Side-chain substitutions in a minibinder for a Rikenella DUF5106 protein

The target is a DUF5106 domain-containing protein from Rikenella, possibly a single domain of it.

Target sequence: MIMKLTIPTLLGISVWLASCGGTPRKPKPEAAWQREAKFRTFLNLTMTGQEDSARHVLDTLLDFYAGDSTAFRQMEAFLTPPLSDPNSRLRNDELYIPLLEAVIASPFYDSVEKVRPRYRLEMASKNRVGRPAADFTYTLADGTQGTLYGIEAPFTLVYINNPDCHACEQLQAAMAASPVIGGRLAAGRLKIVAIYPDEDLEAWRRHRGEVPTQWINGYDAGLAMRRQSLYDLRAIPSIYLLDKDKRVLLKDCASVDQLEAYLVRHGC

Starting binder sequence: MIIFDYDEDELKNLSNYEIVIIYISFAYSIAQEIGGSISEEKIQKLLKKIYEALSKFHKISEEEYEEIVKEVM

Structure prediction before any mutation:
Amino acid sequence: MIMKLTIPTLLGISVWLASCGGTPRKPKPEAAWQREAKFRTFLNLTMTGQEDSARHVLDTLLDFYAGDSTAFRQMEAFLTPPLSDPNSRLRNDELYIPLLEAVIASPFYDSVEKVRPRYRLEMASKNRVGRPAADFTYTLADGTQGTLYGIEAPFTLVYINNPDCHACEQLQAAMAASPVIGGRLAAGRLKIVAIYPDEDLEAWRRHRGEVPTQWINGYDAGLAMRRQSLYDLRAIPSIYLLDKDKRVLLKDCASVDQLEAYLVRHGC
Amino acid sequence: MIIFDYDEDELKNLSNYEIVIIYISFAYSIAQEIGGSISEEKIQKLLKKIYEALSKFHKISEEEYEEIVKEVM
Repeated sequence: MIMKLTIPTLLGISVWLASCGGTPRKPKPEAAWQREAKFRTFLNLTMTGQEDSARHVLDTLLDFYAGDSTAFRQMEAFLTPPLSDPNSRLRNDELYIPLLEAVIASPFYDSVEKVRPRYRLEMASKNRVGRPAADFTYTLADGTQGTLYGIEAPFTLVYINNPDCHACEQLQAAMAASPVIGGRLAAGRLKIVAIYPDEDLEAWRRHRGEVPTQWINGYDAGLAMRRQSLYDLRAIPSIYLLDKDKRVLLKDCASVDQLEAYLVRHGC
Repeated sequence: MIIFDYDEDELKNLSNYEIVIIYISFAYSIAQEIGGSISEEKIQKLLKKIYEALSKFHKISEEEYEEIVKEVM
């Protein structure tokens, strides 16, 4: 069952607290899905309107709970899924990074508890928008090798994928069917490099025919992307749009509609 | 299963009243989720700080904010 949460539904919870005059009513405990829905609505509002406003809200929450270890931990646990989950439309490393930095700087966490946040911060800081993307070597089916930086085009789309990944199959099919992407490929404005970063080459070979022939389709024979942590491989499928100098224009775009909108809006 | 399916255009067309309602809803959710208990003082303090952080971006005057909060809360 799919349920769209509306503003009247949100109002129903809030309005009960003031309606009786004189004597405030205690609010009933909300179900977890209702709290998550209100949070996601609020973040959508702050992200859609002005991107800086979402950062101000984050800073406000960090400051508001700075003096209470239990509350700070609960705030961190509440904010992390929407900001970091690869499937969240609210995923945003520019908000997740300051949250992670606050956790790492906080006296409320010990050194063991900070191991995962430090790793997450390292991963989130890789290939940030506005910075050069990490280079990698790809190997084609015939054994020919190239590098990301060896690709010459006004724009390059890096598509990190796995052959037995249903989400990869869906994203790949949507990109292949896109007139926006297809037109830019045909015009020579865009090149796509599909890169398989794992070791099961037989799976890659079985599925290589599913990748459009217009795309560069390769694998990472040395497993450098994983062993050197060049890209965040926990978020597969992932796409990165790069300019001619391989500077990241769009990071962690999870859907083709978001990529298409970016390409059109920015004249790519 | 819950789907958060707000159109960007729907969000851009919200009135100041609707925006303050979203602030109120968020403040209650945060206060209930964090710290284990809900107190009116905590909710109002958090709500005021959210308003202060965001009022200049949504151009909601303090008078308008207080009027809406008094009506709703």

All structures and outcomes here are computed, not measured, with each effect coming from a comparison of predicted complexes.

The first trial is L46H, for which the model reports greatly impaired binding. L46, in the binder's third helix, rests against target F64. Histidine reaches both F64 and Y65, but the pose shifts, and binder I34 and G35 lose contacts with target M75 and Q74. A polar ring seems a poor replacement for leucine on this aromatic surface. The starting design remains the running best.

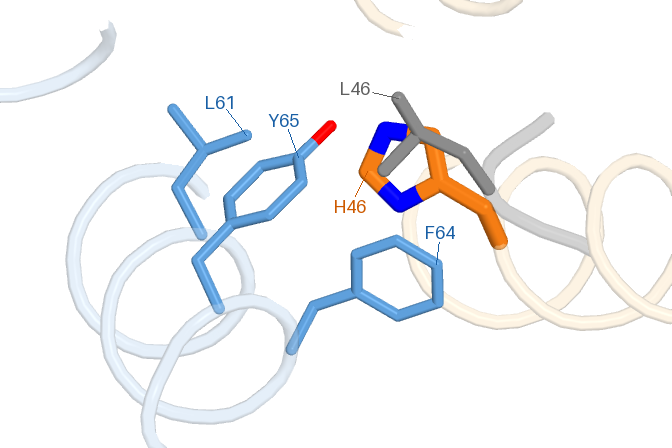
L46H beside target L61, F64 and Y65, with the old side chain gray, the new one orange and target residues blue. Only one of the repeated predictions is pictured each time, with dashes for its possible hydrogen bonds; only those that persist from model to model count as bonds in the text.

By the model's reckoning, the next variant, S25E, binds about as well as the running best. In the binder's second helix, S25 touches target L10 and hydrogen-bonds to its backbone. Glutamate exchanges this for a salt bridge with target K38, but also lies near the like charge of target E30. The gains and costs may cancel, and serine stays.

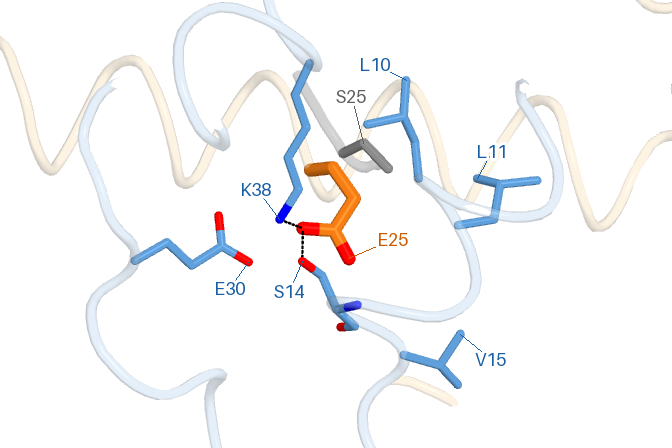
S25E with target L10, E30 and K38.

The computed verdict on I2M is neutral for binding. In the binder's N-terminal loop, isoleucine and methionine alike only graze target M3, so there is probably little to gain or lose. A salt bridge appears between binder D5 and target R89 without evident benefit, and the substitution is dropped.

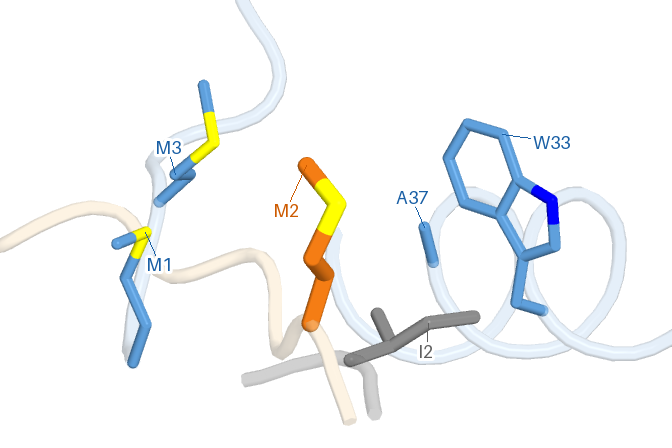
I2M with target M1, M3, W33 and A37.

With K42Y, predicted binding holds steady against the running best. K42, in the binder's third helix, lies against target F64. Tyrosine keeps that contact and also touches and hydrogen-bonds to target Y65. The added bond may merely replace one with water, which would explain the lack of gain. Lysine is retained.

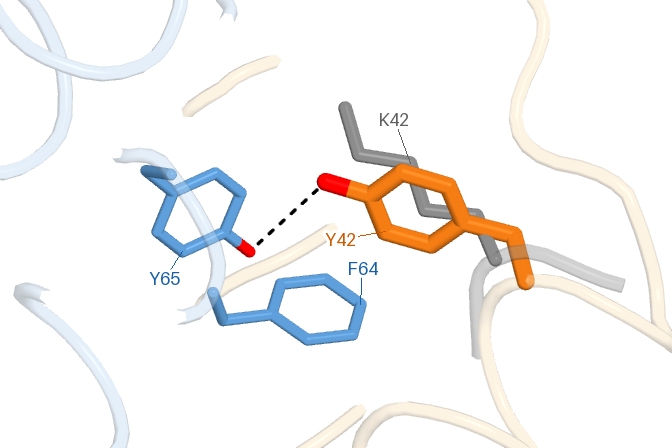
K42Y with target F64 and Y65.

For K49Q, the model indicates impaired binding. K49, further along the same binder helix, also leans on target F64, whereas glutamine only brushes F64 and T60. Lysine's long hydrocarbon stem can cover an aromatic ring while its charged tip stays in water, and the shorter glutamine probably provides less of that cover. The running best is unchanged.

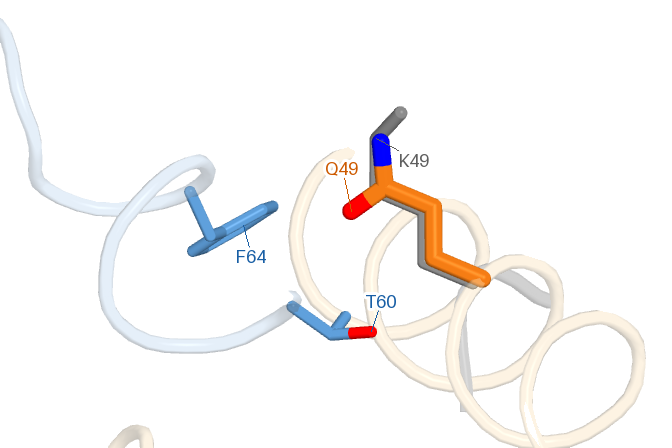
K49Q with target T60 and F64.

The I22L variant is predicted to be a weaker binder than the running best. From the binder's second helix, I22 fits against target T41, F42 and L45. Leucine keeps L45 and finds target L11 but gives up T41 and F42, and binder Y6 also loses T41. Since the two side chains are equally large and both nonpolar, the position of the branch appears to matter. Isoleucine stays.

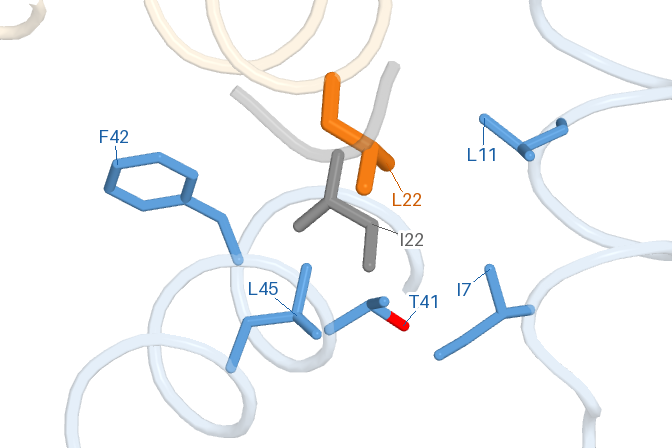
I22L with target L11, T41, F42 and L45.

K12E is judged destabilizing for binding in the model. K12, in the binder's first helix, makes only glancing contact with target T48, and glutamate has no consistent partner. The pose shifts, and binder Y6 loses its contact with target T41 and its hydrogen bond to the backbone of target L5. The local contacts do not explain why reversing this charge has such an effect. It is not kept.

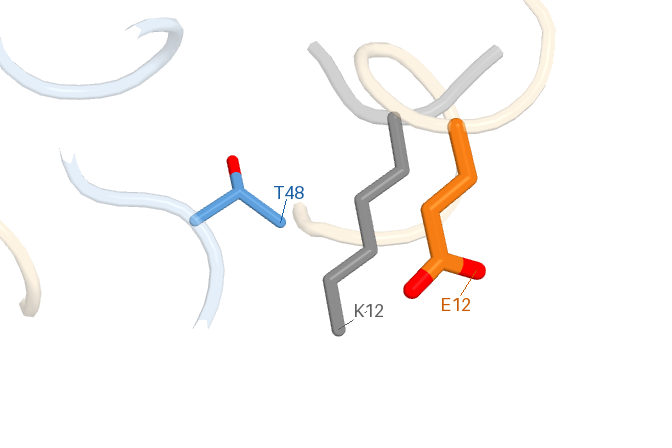
K12E with target T48.

With A53Q, modelled binding deteriorates relative to the running best. A53, in the binder's third helix, sits against target H56. Glutamine touches the same residue and gains no new partner, while the hydrogen bond from binder Y6 to target L5 disappears. The larger, polar side chain may be awkward where the helices approach closely, though the contacts do not settle this. Alanine remains.

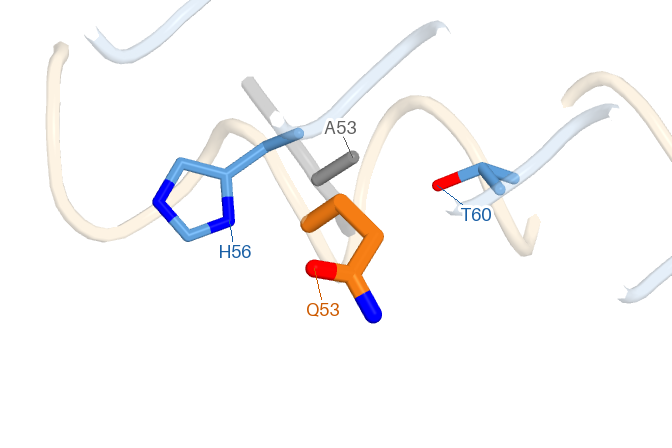
A53Q with target H56 and T60.

The model's output for Q32S is essentially unaltered binding. Q32, late in the binder's second helix, touches P29 and E30 in a target loop, and serine makes no lasting contact. Contacts with a presumably flexible loop seem to contribute little here. The substitution is not adopted.

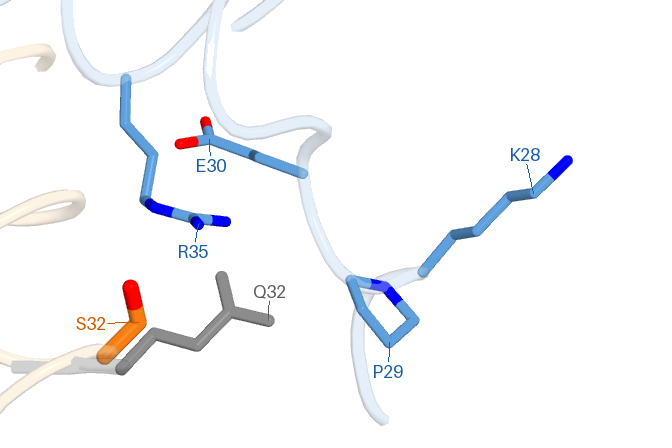
Q32S with target K28, P29, E30 and R35.

By the model's estimate, L46A is a far weaker binder than the running best. The variant cannot be placed on the target with confidence, so its contacts cannot be read. Alanine removes most of the side chain that met target F64. Together with L46H, this suggests that binder position 46 needs both bulk and nonpolar character, and leucine stays.

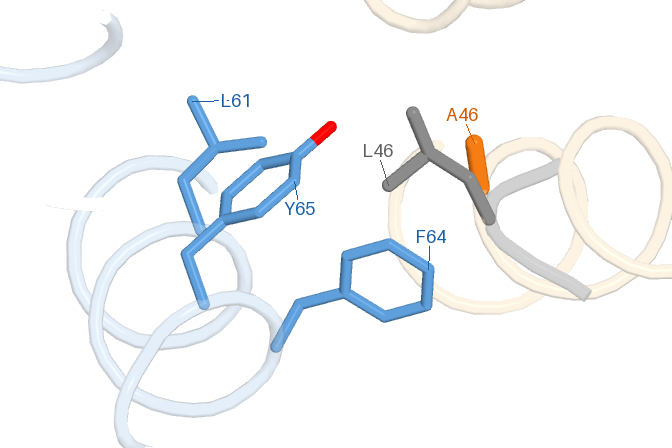
L46A, laid onto the earlier design's pose, with target L61, F64 and Y65.

The prediction for I34A is strongly destabilizing for binding. I34, in the loop after the binder's second helix, nestles among target Y65, A71, Q74 and M75. Alanine holds none of them, and new contacts elsewhere do not compensate. Although it belongs to a loop, this isoleucine appears to be a hydrophobic anchor, and it is retained.

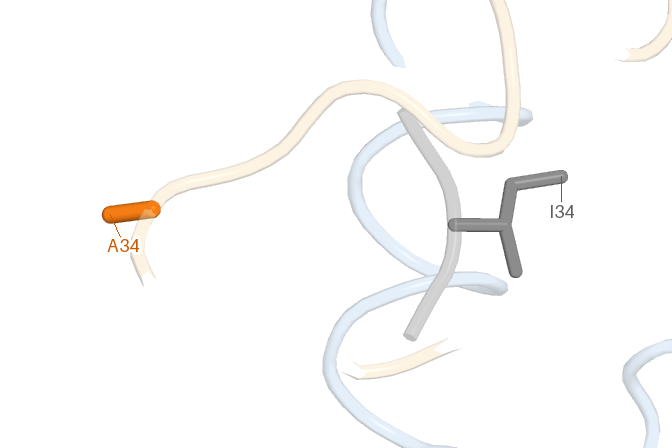
I34A, with the old binder laid onto the new pose and no target residue close enough to be drawn.

With E33F, predicted binding improves over the running best. E33, at the end of the binder's second helix, touches target F78 and forms a salt bridge with target R35. Phenylalanine gives up the bridge but still touches both residues, and extends to target Q74 and A77. Elsewhere, binder D5 pairs with target R40 and binder Y23 reaches target L45, while binder G35 loses its hydrogen bond to Q74. An exposed salt bridge is often worth little, and covering this patch with an aromatic ring is plausibly worth more. The E33F variant becomes the running best.

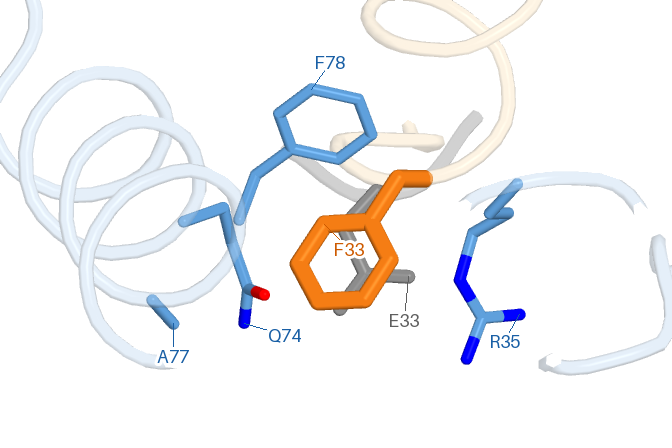
E33F with target R35, Q74, A77 and F78.

For I30H, made on this new background, the model reports severely impaired binding. I30, in the binder's second helix, lies against target L61 and F78. Histidine keeps both, adds target M75 and Y65, and hydrogen-bonds to Y65. The likely difficulty is that burying a polar ring among hydrophobic residues costs more than the bond repays. Isoleucine stays.

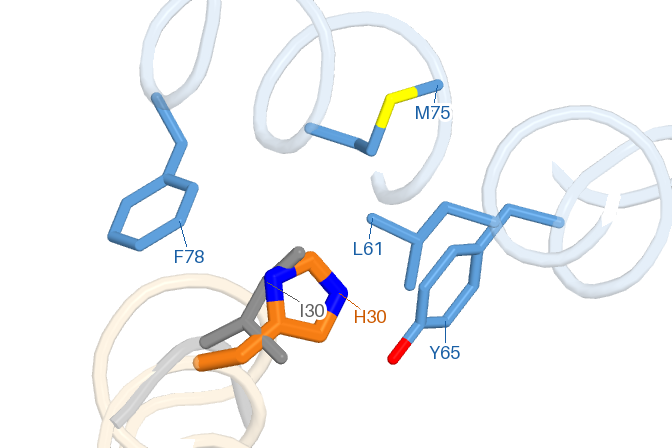
I30H with target L61, Y65, M75 and F78.

The I22W variant is computed to bind far more weakly than the running best. Tryptophan keeps target T41 and L45 and spreads to target L10, L11 and K38, but like leucine it loses F42. The pose shifts, and binder Y23 parts from L45. The large ring probably cannot fit where isoleucine does, which again points to shape as the requirement. It is discarded.

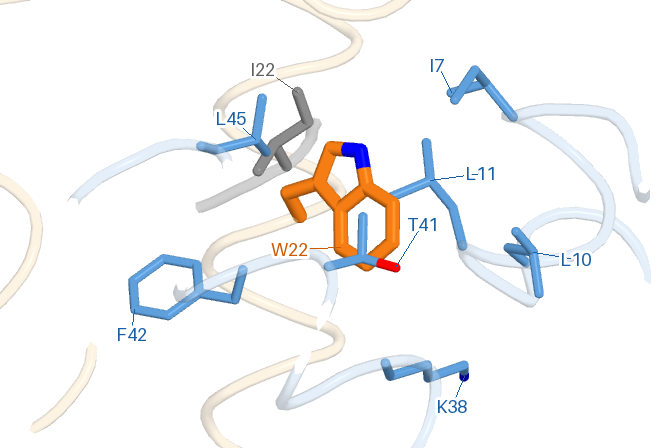
I22W with target L10, L11, K38, T41, F42 and L45.

The model's verdict on F4M is stabilizing for binding. In the running best, F4 of the binder's N-terminal loop only skims target A37 and R40. Methionine instead lies against target I2 and K4 and makes a backbone hydrogen bond with target M3, while binder M1 and I2 also engage the target's N-terminus. A flexible side chain may let the two chain ends pair more readily. Despite some lost contacts elsewhere, F4M is carried forward with E33F.

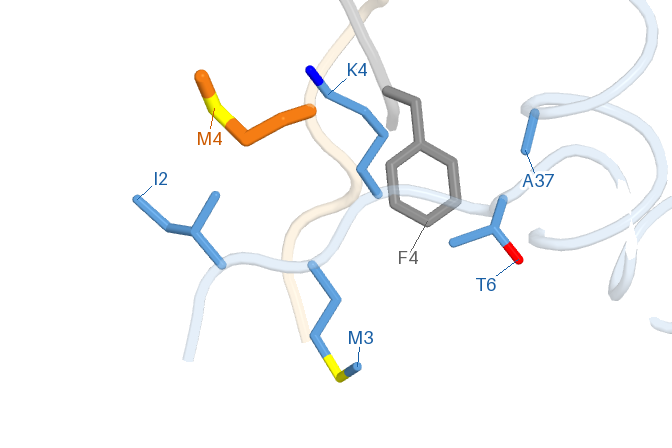
F4M with target I2, M3, K4, T6 and A37.

With Y23F, binding is expected to improve over the running best. Y23, in the binder's second helix, touches target F42 and L45. Phenylalanine keeps these and also reaches target S53, A54 and V57. The pose shifts, bringing binder I30 against target M75 and binder L46 against target L61 and Y65, while the N-terminal contacts just gained by binder M1 and I2 vanish. Removing the hydroxyl probably lets the ring settle deeper into a largely nonpolar pocket. The substitution is kept.

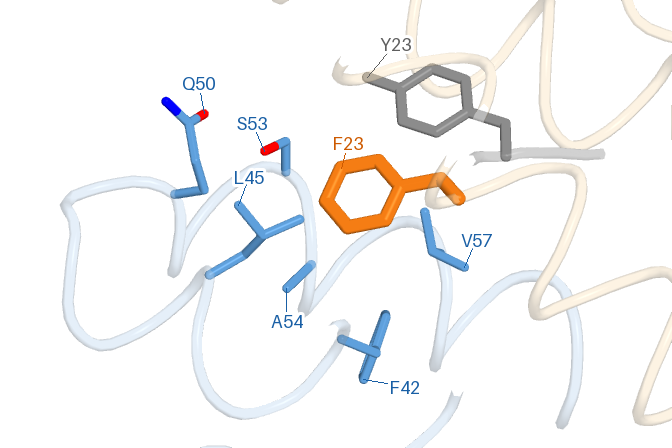
Y23F with target F42, L45, Q50, S53, A54 and V57.

The best design overall is F4M+Y23F+E33F, which has a confidently modelled interface and is predicted to bind far better than the starting design.

Final binder sequence: MIIMDYDEDELKNLSNYEIVIIFISFAYSIAQFIGGSISEEKIQKLLKKIYEALSKFHKISEEEYEEIVKEVM

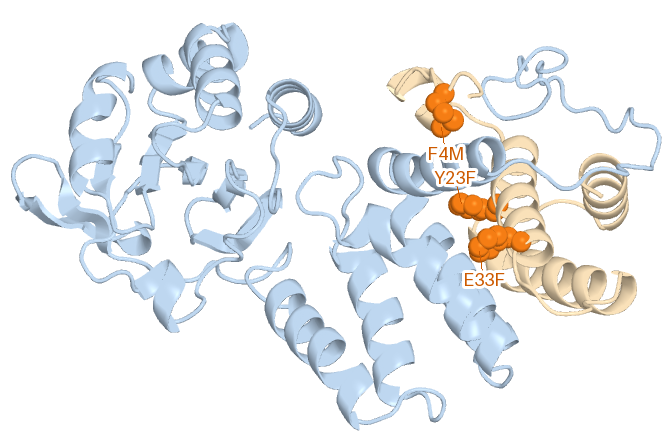
The final complex, with the target pale blue, the binder pale orange and side chains that differ from the start as orange spheres.

The predictions favor a binder that covers the target's helices with well-fitted nonpolar side chains. In the binder, these are isoleucine at 22 against target T41 and L45, phenylalanine at 23 among target F42, L45 and V57, isoleucine at 30 and phenylalanine at 33 around target F78, isoleucine at 34 against target Y65, A71 and M75, and leucine at 46 against target L61, F64 and Y65. Binder L11, F26, I50, L54 and F57 also line the interface but are untested. Around this core, the model prefers lysine at 12 and 49, alanine at 53 and methionine at 4, although M4 ends up against target T41, so its benefit cannot be tied to one contact. Binder positions 2, 25, 32 and 42 tolerate the substitutions tried.

The predictions argue against histidine at binder positions 30 and 46, shortening the side chains at 34 and 46, and reshaping or enlarging the one at 22. An added hydrogen bond or salt bridge is no assurance of a predicted gain, and a close nonpolar fit appears to count for more.